# Side-chain substitutions in a nanobody against a Rhodococcus Ig-like domain

A protein surface rich in proline and leucine poses a problem of fit. Its nonpolar side chains offer no hydrogen bonds, so a binder must match their shape while also accommodating the charges and exposed backbone around them. The site considered here, on an Ig-like domain-containing protein from Rhodococcus, presented such a mixture, mostly on strands and loops.

Target sequence, possibly one domain of the protein: MNTDGWTERWPQHPVIRTFDPPRPVRVDIGKALPLGRGGAARADYVSMRVKSSAVCLSGLLPALQTHWFQIFDGQWCAAITVYVTDAAGSNSLELDMIVTADAISEPPSPSS

Starting nanobody (VHH): QLQLVESGGGLVQPGGSLRLSCEASGFSVRNKLVGWYRQAPGKQRELVAIIVPGDKIYYADSVKGRFTISRDNAKNTVYLQMNSLRPEDTAIYYCATSVSGGGLYITAESYWGKGTPVTVSS

Structure prediction before any mutation:
């Protein structure tokens, strides 16, 4: 995400805060992009061609958070890059999103 | 039975080199987000390096120019080449990935290796 057009009015209180390296997170797509469900049976009516070749954009996906942005009401939103695949994982693409803080979480650690 | 297995850790003198390996079983490292992390005694686990789908690479500032992450899809392995090692690099090194299950509506799961210890000491 390119933020080069932004100059902080208050440099000691930045409204754009950057992670370098980016912060690994999981994104809850249901919170980030509230798509209509069509009910629990929608997957039962989808062809095998679509199931096998479509972009898997649901559930919790791996992402890298690049920034926090403070928006006008004072809340902080996350700028993230989401790594989305087909069902087999043979294709991948990057999706850049801005999401509310409650849509991301840290990946679980097996022992900390 | 998805697994990540780290190897290549050991005792090395300052200025030395080690190559860590992270071999995956039961899934492919191709097009996966794979990271190397480390945890020194009494400290929080920290990110060292990440390789993402499309093979972009990110490093923690403390290791830039000294460490190199790479992926070998034919061997299903991710490497961390560590050069110019310092005592502050002493830690247990872990590799980790997030693997989305196939199909619709599956929650991504994180898999971690057991870790490989690295000691940098005179």
């Amino acid at each position: 995400m390119n933020t080069d057009g932004w100059t902080e009015r208050w440099p000691q209180h930045p409204v754009i805060r950057t992670f370098d390296p980016p912060r690994p997170v999981r994104v809850d797509i249901g919170k980030a992009l509230p798509l209509g469900r069509g009910g629990a049976a929608r997957a039962d009516y989808v062809s095998m061609r679509v199931k096998s070749s479509a972009v898997c954009l649901s559930g919790l996906l791996p992402a890298l958070q690049t920034h926090w942005f403070q928006i006008f009401d004072g809340q902080w939103c996350a700028a993230i890059t989401v790594y989305v695949t087909d069902a087999a994982g043979s294709n991948s693409l990057e999706l850049d999103m801005i999401v509310t803080a409650d849509a991301i979480s840290e990946p679980p650690s097996p022992s900390s | 039975q998805l697994q990540l297995v780290e190897s290549g850790g050991g005792l090395v003198q300052p200025g030395g080199s080690l190559r860590l390996s992270c071999e995956a079983s039961g899934f492919s490292v191709r097009n996966k987000l794979v990271g190397w992390y480390r945890q020194a005694p009494g400290k929080q686990r920290e990110l060292v390096a990440i390789i993402v789908p499309g093979d972009k690479i990110y490093y923690a500032d403390s290791v830039k120019g000294r460490f190199t992450i790479s992926r070998d899809n034919a061997k299903n392995t991710v490497y961390l080449q560590m050069n110019s090692l310092r005592p502050e690099d002493t830690a247990i090194y872990y590799c980790a990935t997030s693997v989305s299950g196939g199909g619709l509506y599956i929650t991504a799961e994180s898999y971690w290796g057991k870790g490989t210890p690295v000691t940098v000491s005179s």

All structures and outcomes were computed predictions, with binding judged by a model's score for the interface and never measured. Residues are numbered sequentially along each chain, without an antibody numbering scheme.

In the starting model, the nanobody's first two binding loops, CDR1 and CDR2, covered target L64 and Y83, while CDR3 lay along target L60 and P62. Framework residues reached the target's D20 to P24 segment and its C-terminal tail. Each mutant was made from the running best, initially the starting design, and compared with it.

## V52Y

V52, in CDR2, rested against target Y83 and was replaced with tyrosine. Predicted affinity fell sharply. The mutant could not be placed reliably on the target, so its contacts were unknown, but a phenol ring probably needed more room than the valine had occupied.

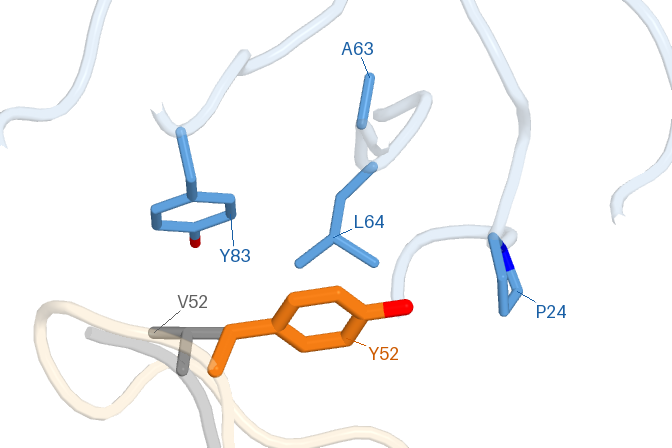
V52Y, with the old side chain in gray, the new one in orange, and target P24, A63, L64 and Y83 in blue. These views use one predicted model apiece and draw its polar contacts as dashes; the text goes by what most predictions agree on, which may be fewer bonds.

## V52L

The same valine beside target Y83 was changed to leucine, which is one carbon larger. This mutant was far inferior by the score, and its binding geometry was uncertain. Hydrophobicity alone seemed insufficient here, and valine's compact shape may have mattered.

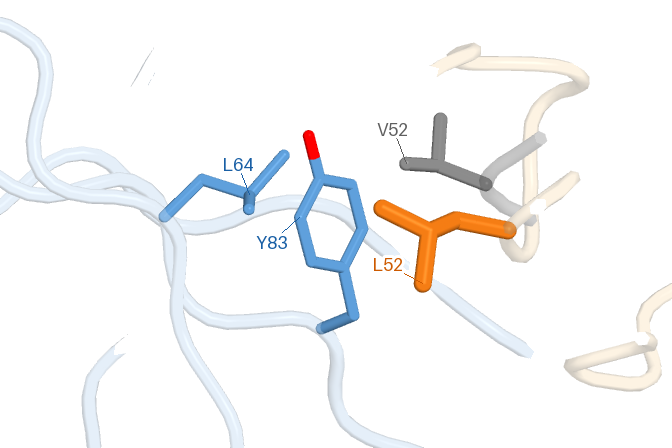
V52L beside target L64 and Y83.

## R30G

Glycine replaced R30, a CDR1 residue that only grazed target G89. Predicted affinity was much lower, and no dependable complex emerged. So slight a contact did not explain the loss. One possibility is that glycine, with its greater backbone freedom, loosened the loop.

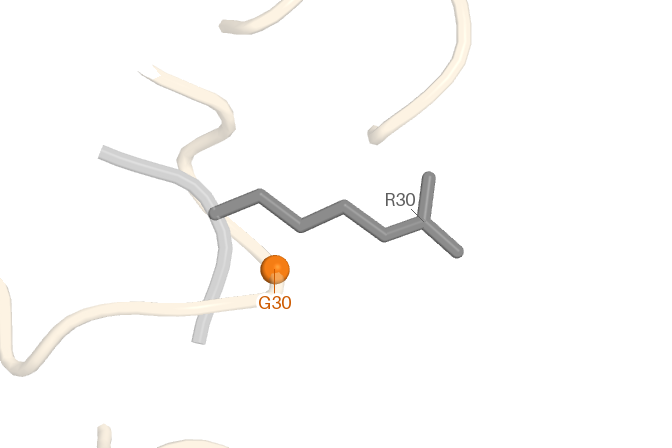
R30G, with no target residue near enough to be drawn.

## Y58N and Y105F

Y58 in CDR2, which lay against target P22 and L64, became asparagine. Y105 in CDR3, which brushed target A43 and S58, became phenylalanine. The pair was expected to reduce affinity greatly, and the model settled on no convincing arrangement. Losing the ring at position 58 was a more drastic chemical change than losing a hydroxyl at 105, but their effects could not be separated.

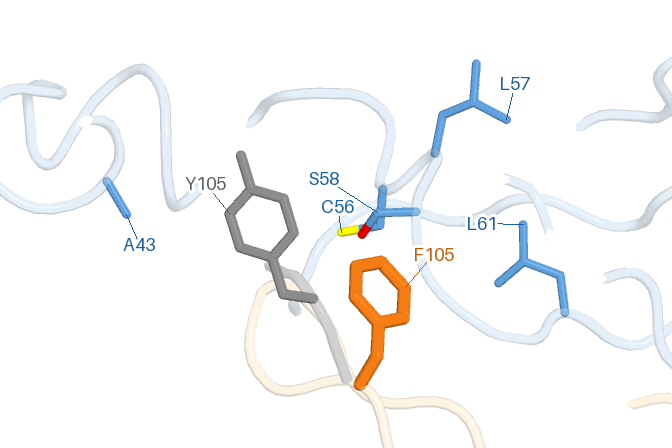
Y105F, with the mutant laid onto the earlier design's pose, near target A43, C56, L57, S58 and L61.

## P53S and T107D

Serine replaced P53 of CDR2, which contacted target Y83, and aspartate replaced T107 of CDR3, which contacted target L60. Predicted affinity was about the same, and the starting design remained the running best. S53 only skimmed target Y83, S92 and E94, while D107 had no consistent partner. Neither original contact appeared essential, although opposing effects could have cancelled.

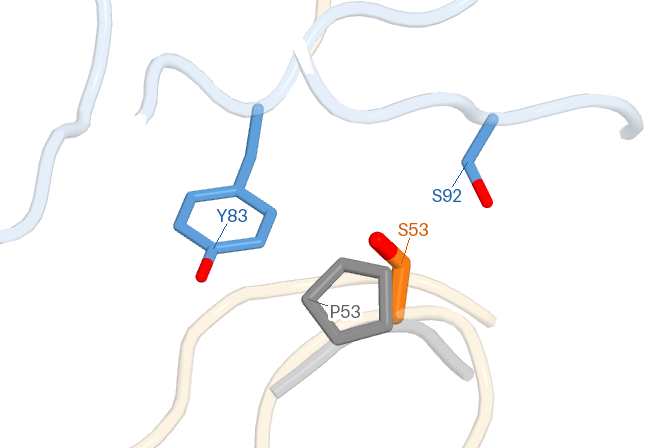
P53S near target Y83 and S92.

## S98E

S98, in CDR3, sat against target P62 and was changed to glutamate. Predicted affinity rose, and the mutant became the running best.

E98 kept the proline contact and formed a salt bridge with target R26, probably because its longer, negatively charged side chain could reach the arginine. Other parts of CDR3 also engaged. Binder I106 gained a backbone hydrogen bond with target L60 and contact with target L61, and the backbone of binder A108 bonded to target R26. The new charge pair may thus have helped to seat the loop.

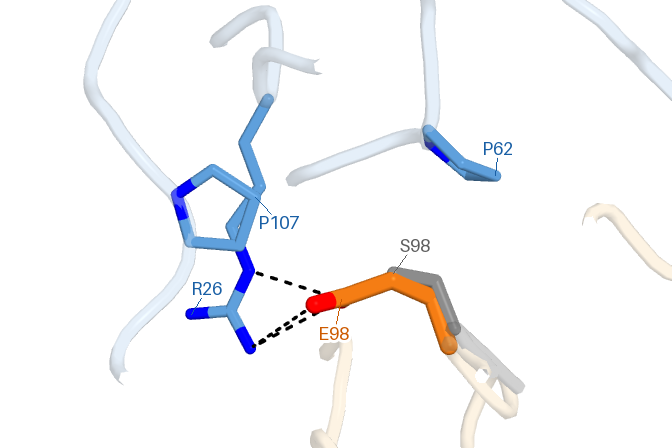
S98E with target R26, P62 and P107.

## L33I

L33, in CDR1, touched target L64 and Y83 and was exchanged for its isomer, isoleucine. The mutant was superior by the score, so L33I was carried forward with S98E. I33 retained both contacts and added target P62 and A63. Moving the branch closer to the backbone apparently fitted the same nonpolar volume more closely to this strand.

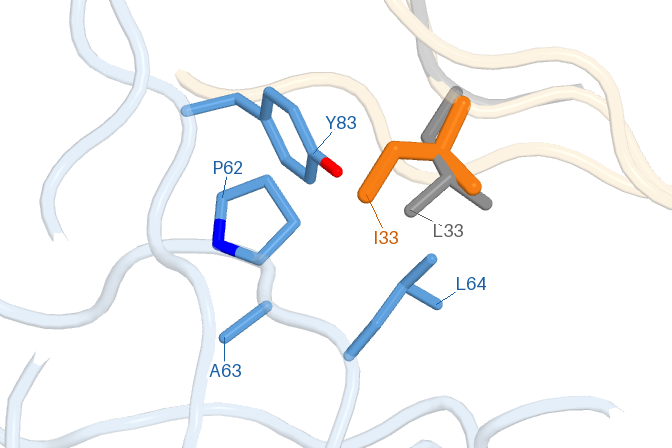
L33I against target P62, A63, L64 and Y83.

## V52W and S100F

V52, now touching target L64 as well as Y83, became tryptophan. S100 in CDR3, in marginal contact with target L60, L61 and P62, became phenylalanine. Predicted affinity fell steeply, and no trustworthy binding geometry was found. Crowding at position 52 would agree with the tyrosine and leucine results, although F100 could also have contributed.

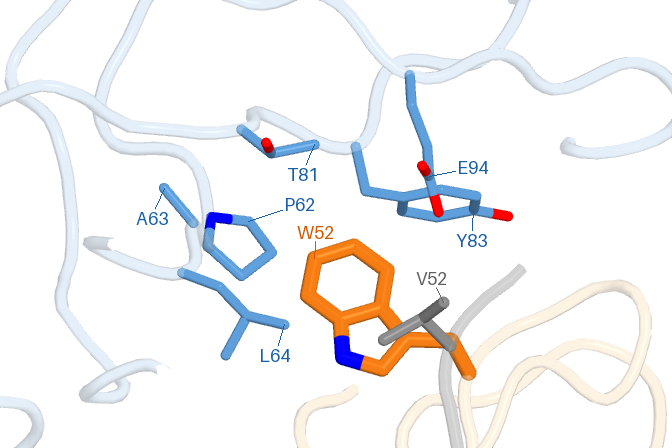
V52W among target P62, A63, L64, T81, Y83 and E94.

## Y58I

Isoleucine replaced the CDR2 tyrosine that lay across target P22 and L64. The substitution was expected to reduce affinity by a large margin.

I58 kept only the contact with target P22. Binder A60 gained contact with target P21, but binder N31, I33 and V52 parted from target S92, A63 and L64, respectively. These scattered losses suggested that a broad aromatic side chain at position 58 helped to position both CDR1 and CDR2.

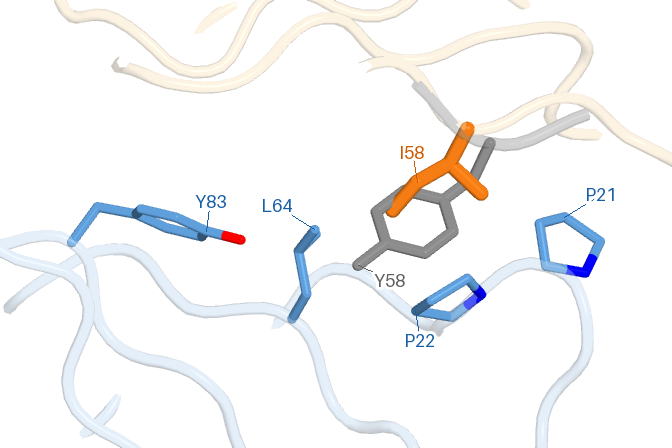
Y58I near target P21, P22, L64 and Y83.

## R30H

In the running best, R30 of CDR1 leaned on target S90 and hydrogen-bonded to its backbone. Changing it to histidine left predicted affinity essentially unchanged, and the substitution was not kept. H30 made only glancing contact with target S90, while binder V52 and S110 lost touch with target L64 and P108, respectively. Arginine itself therefore seemed dispensable, which supported the idea that glycine had disturbed the loop.

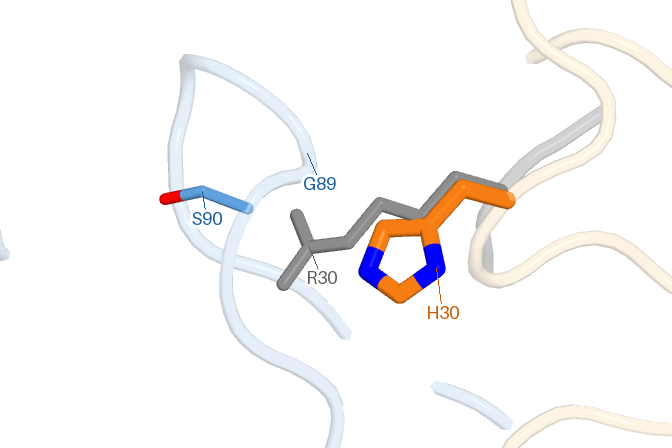
R30H beside target G89 and S90.

## S100V and I106P

Two CDR3 residues changed together. S100, at the fringe of target L60, L61 and P62, became valine. I106, which touched target C56 and L61 and shared a backbone hydrogen bond with target L60, became proline. Predicted affinity was higher, and both substitutions entered the running best.

V100 nestled against target L61 and P62. P106 kept the backbone bond, as proline can through its carbonyl, but gave up the isoleucine's other contacts. Binder T107 and A108 engaged target L60, and binder Y58 shifted from target L64 to P21, while binder V52 and S110 lost target L64 and P108, respectively. Valine may have buried more nonpolar surface and proline may have stiffened the loop, but neither was tested alone.

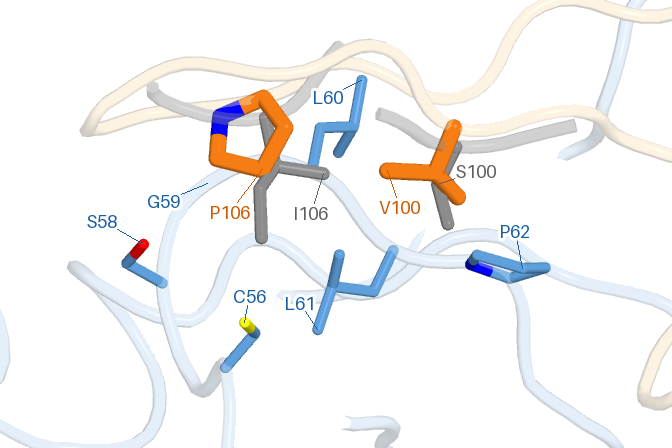
S100V and I106P along target C56, S58, G59, L60, L61 and P62.

## N31D and V52I

N31 in CDR1, which hydrogen-bonded to the backbone of target G89 and S90 and touched target S92, became aspartate. V52, against target Y83, became isoleucine. The mutant was far inferior by the score and had no well-defined position on the target. Aspartate lacks the amide with which asparagine can donate hydrogen bonds to backbone carbonyls, and isoleucine added bulk at a sensitive position. Either or both could have been responsible.

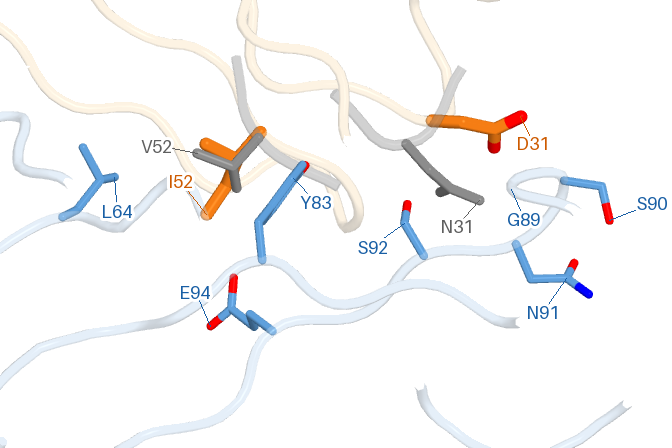
N31D and V52I with target L64, Y83, G89, S90 and S92 among the surrounding residues.

## I50Y and V52I

In CDR2, I50 contacted target L64 and V52 contacted target Y83. They were replaced with tyrosine and isoleucine, respectively. Predicted affinity was far lower.

Y50 reached target P21, P22 and L64 and hydrogen-bonded to the P22 backbone, while I52 touched target L64 and Y83. Binder Y105 also gained target G59. However, binder I33 lost target P62 and A63, and framework R45 lost its bond to the backbone of target P110. The larger side chains may have made their local contacts at the cost of displacing other parts of the nanobody.

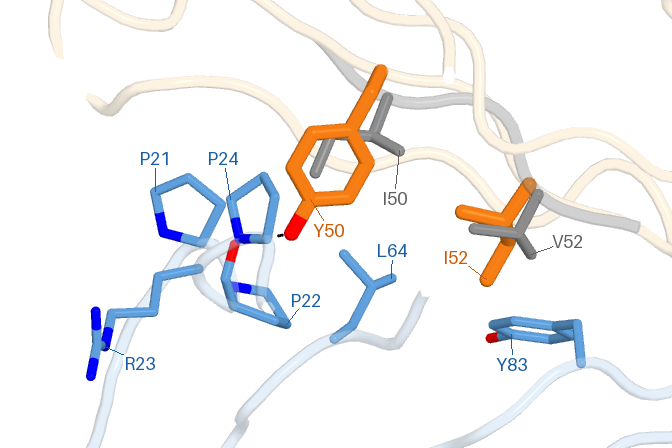
I50Y and V52I facing target P21 to P24, L64 and Y83.

## I50V

I50, next to target L64, was shortened to valine. Predicted affinity scarcely moved, and the running best retained isoleucine. V50 had no persistent target contact, but binder V52 and Y58 both picked up target L64. These neighbors may have compensated for the missing methyl group.

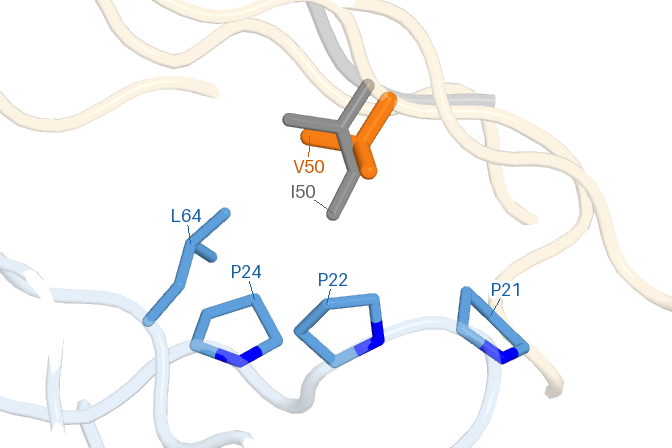
I50V near target P21, P22, P24 and L64.

## I50F

Phenylalanine was next placed at position 50, where isoleucine met target L64. Predicted affinity fell. F50 touched target P22 and L64, but binder I33 again lost target P62 and A63, and binder R45 lost its bond to target P110. The same losses had accompanied I50Y with V52I, so their return with V52 intact suggested that a ring at position 50 was enough to disturb the fit.

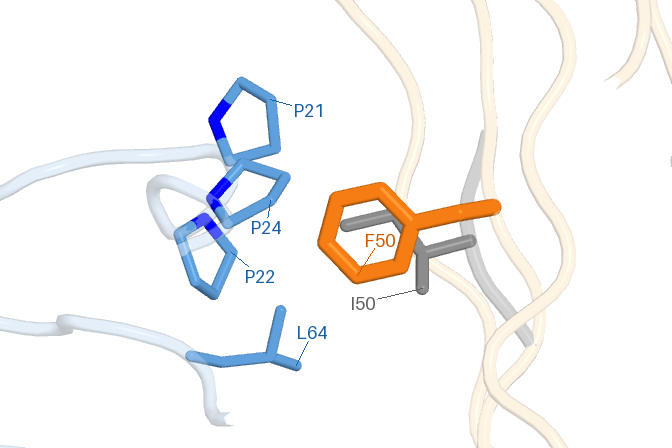
I50F near target P21, P22, P24 and L64.

## P106N

P106 in CDR3, whose backbone bonded to that of target L60, became asparagine. The mutant was comparable by the score, and proline was retained. N106 preserved that bond, added hydrogen bonds to the backbone of target C56 and S58, and touched target L61, while binder T107 lost target L60. The new bonds may merely have repaid the cost of stripping water from the amide. Proline's rigidity did not appear to be required.

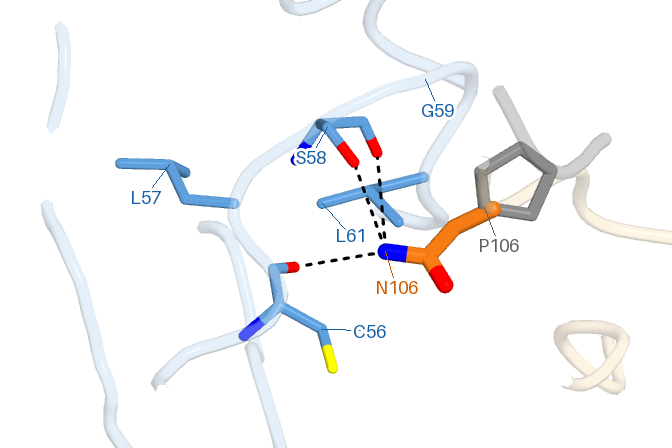
P106N beside target C56, L57, S58, G59 and L61.

## Y58W

Y58 in CDR2, by now resting on target P21 and P22, was replaced with tryptophan. Predicted affinity held about level, and the running best stayed as it was. W58 covered both prolines and reached target L64, and binder A108 gained contact with target P62. Taken with Y58I, this result suggested that a flat aromatic face mattered more than the particular ring.

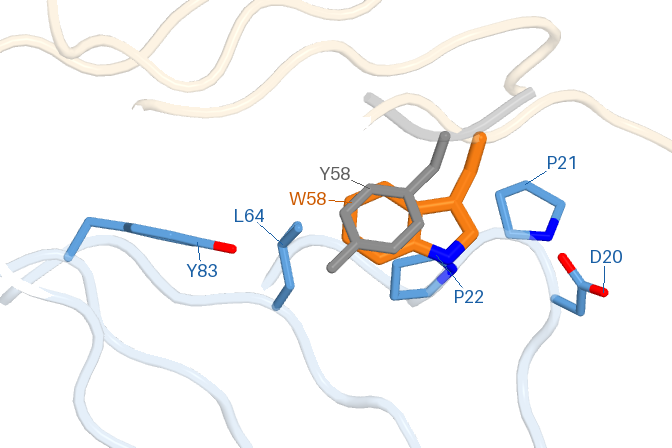
Y58W with target D20, P21, P22, L64 and Y83.

## The resulting design

The best design overall combined L33I, S98E, S100V and I106P. Its predicted affinity was far higher than that of the starting nanobody, and its interface was modelled with confidence.

Final sequence: QLQLVESGGGLVQPGGSLRLSCEASGFSVRNKIVGWYRQAPGKQRELVAIIVPGDKIYYADSVKGRFTISRDNAKNTVYLQMNSLRPEDTAIYYCATEVVGGGLYPTAESYWGKGTPVTVSS

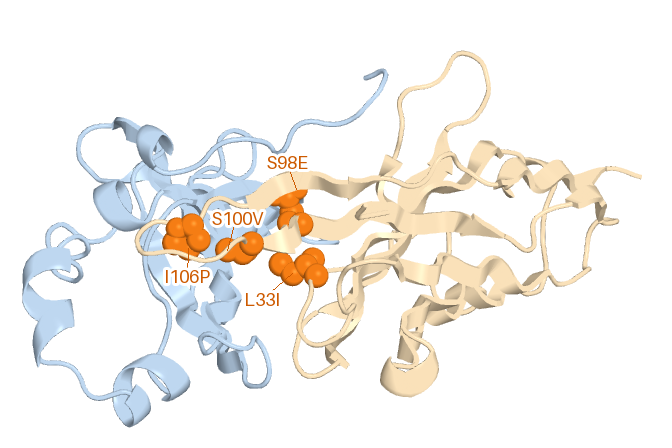
The whole final complex, with the target in pale blue, the binder in pale orange, and the side chains that differ from the start as orange spheres.

## What the predictions favored at this site

In CDR3, the predictions favored glutamate at position 98, paired with target R26, and backbone hydrogen bonds from positions 106 and 108 to target L60. Valine at 100, against target L61 and P62, was favored jointly with proline at 106, although asparagine served about as well as that proline.

Over the target's nonpolar patch, shape appeared to matter more than size. The preferred binder residues were isoleucine at 33, spanning target P62 to L64 and Y83, and valine at 52, against target Y83. Position 50 accepted isoleucine or valine, and position 58 accepted tyrosine or tryptophan over target P21 and P22. Binder N31 bonded to the target backbone at G89 and S90, though it was never varied alone. Framework R45, L47, K64 and W112 supplied further contacts whose importance went untested.

The predictions argued against enlarging binder position 52, placing a ring at 50, removing the ring at 58, or introducing glycine at 30. Extra contacts at one residue did not ensure higher predicted affinity, particularly when they came with the loss of contacts elsewhere in the interface.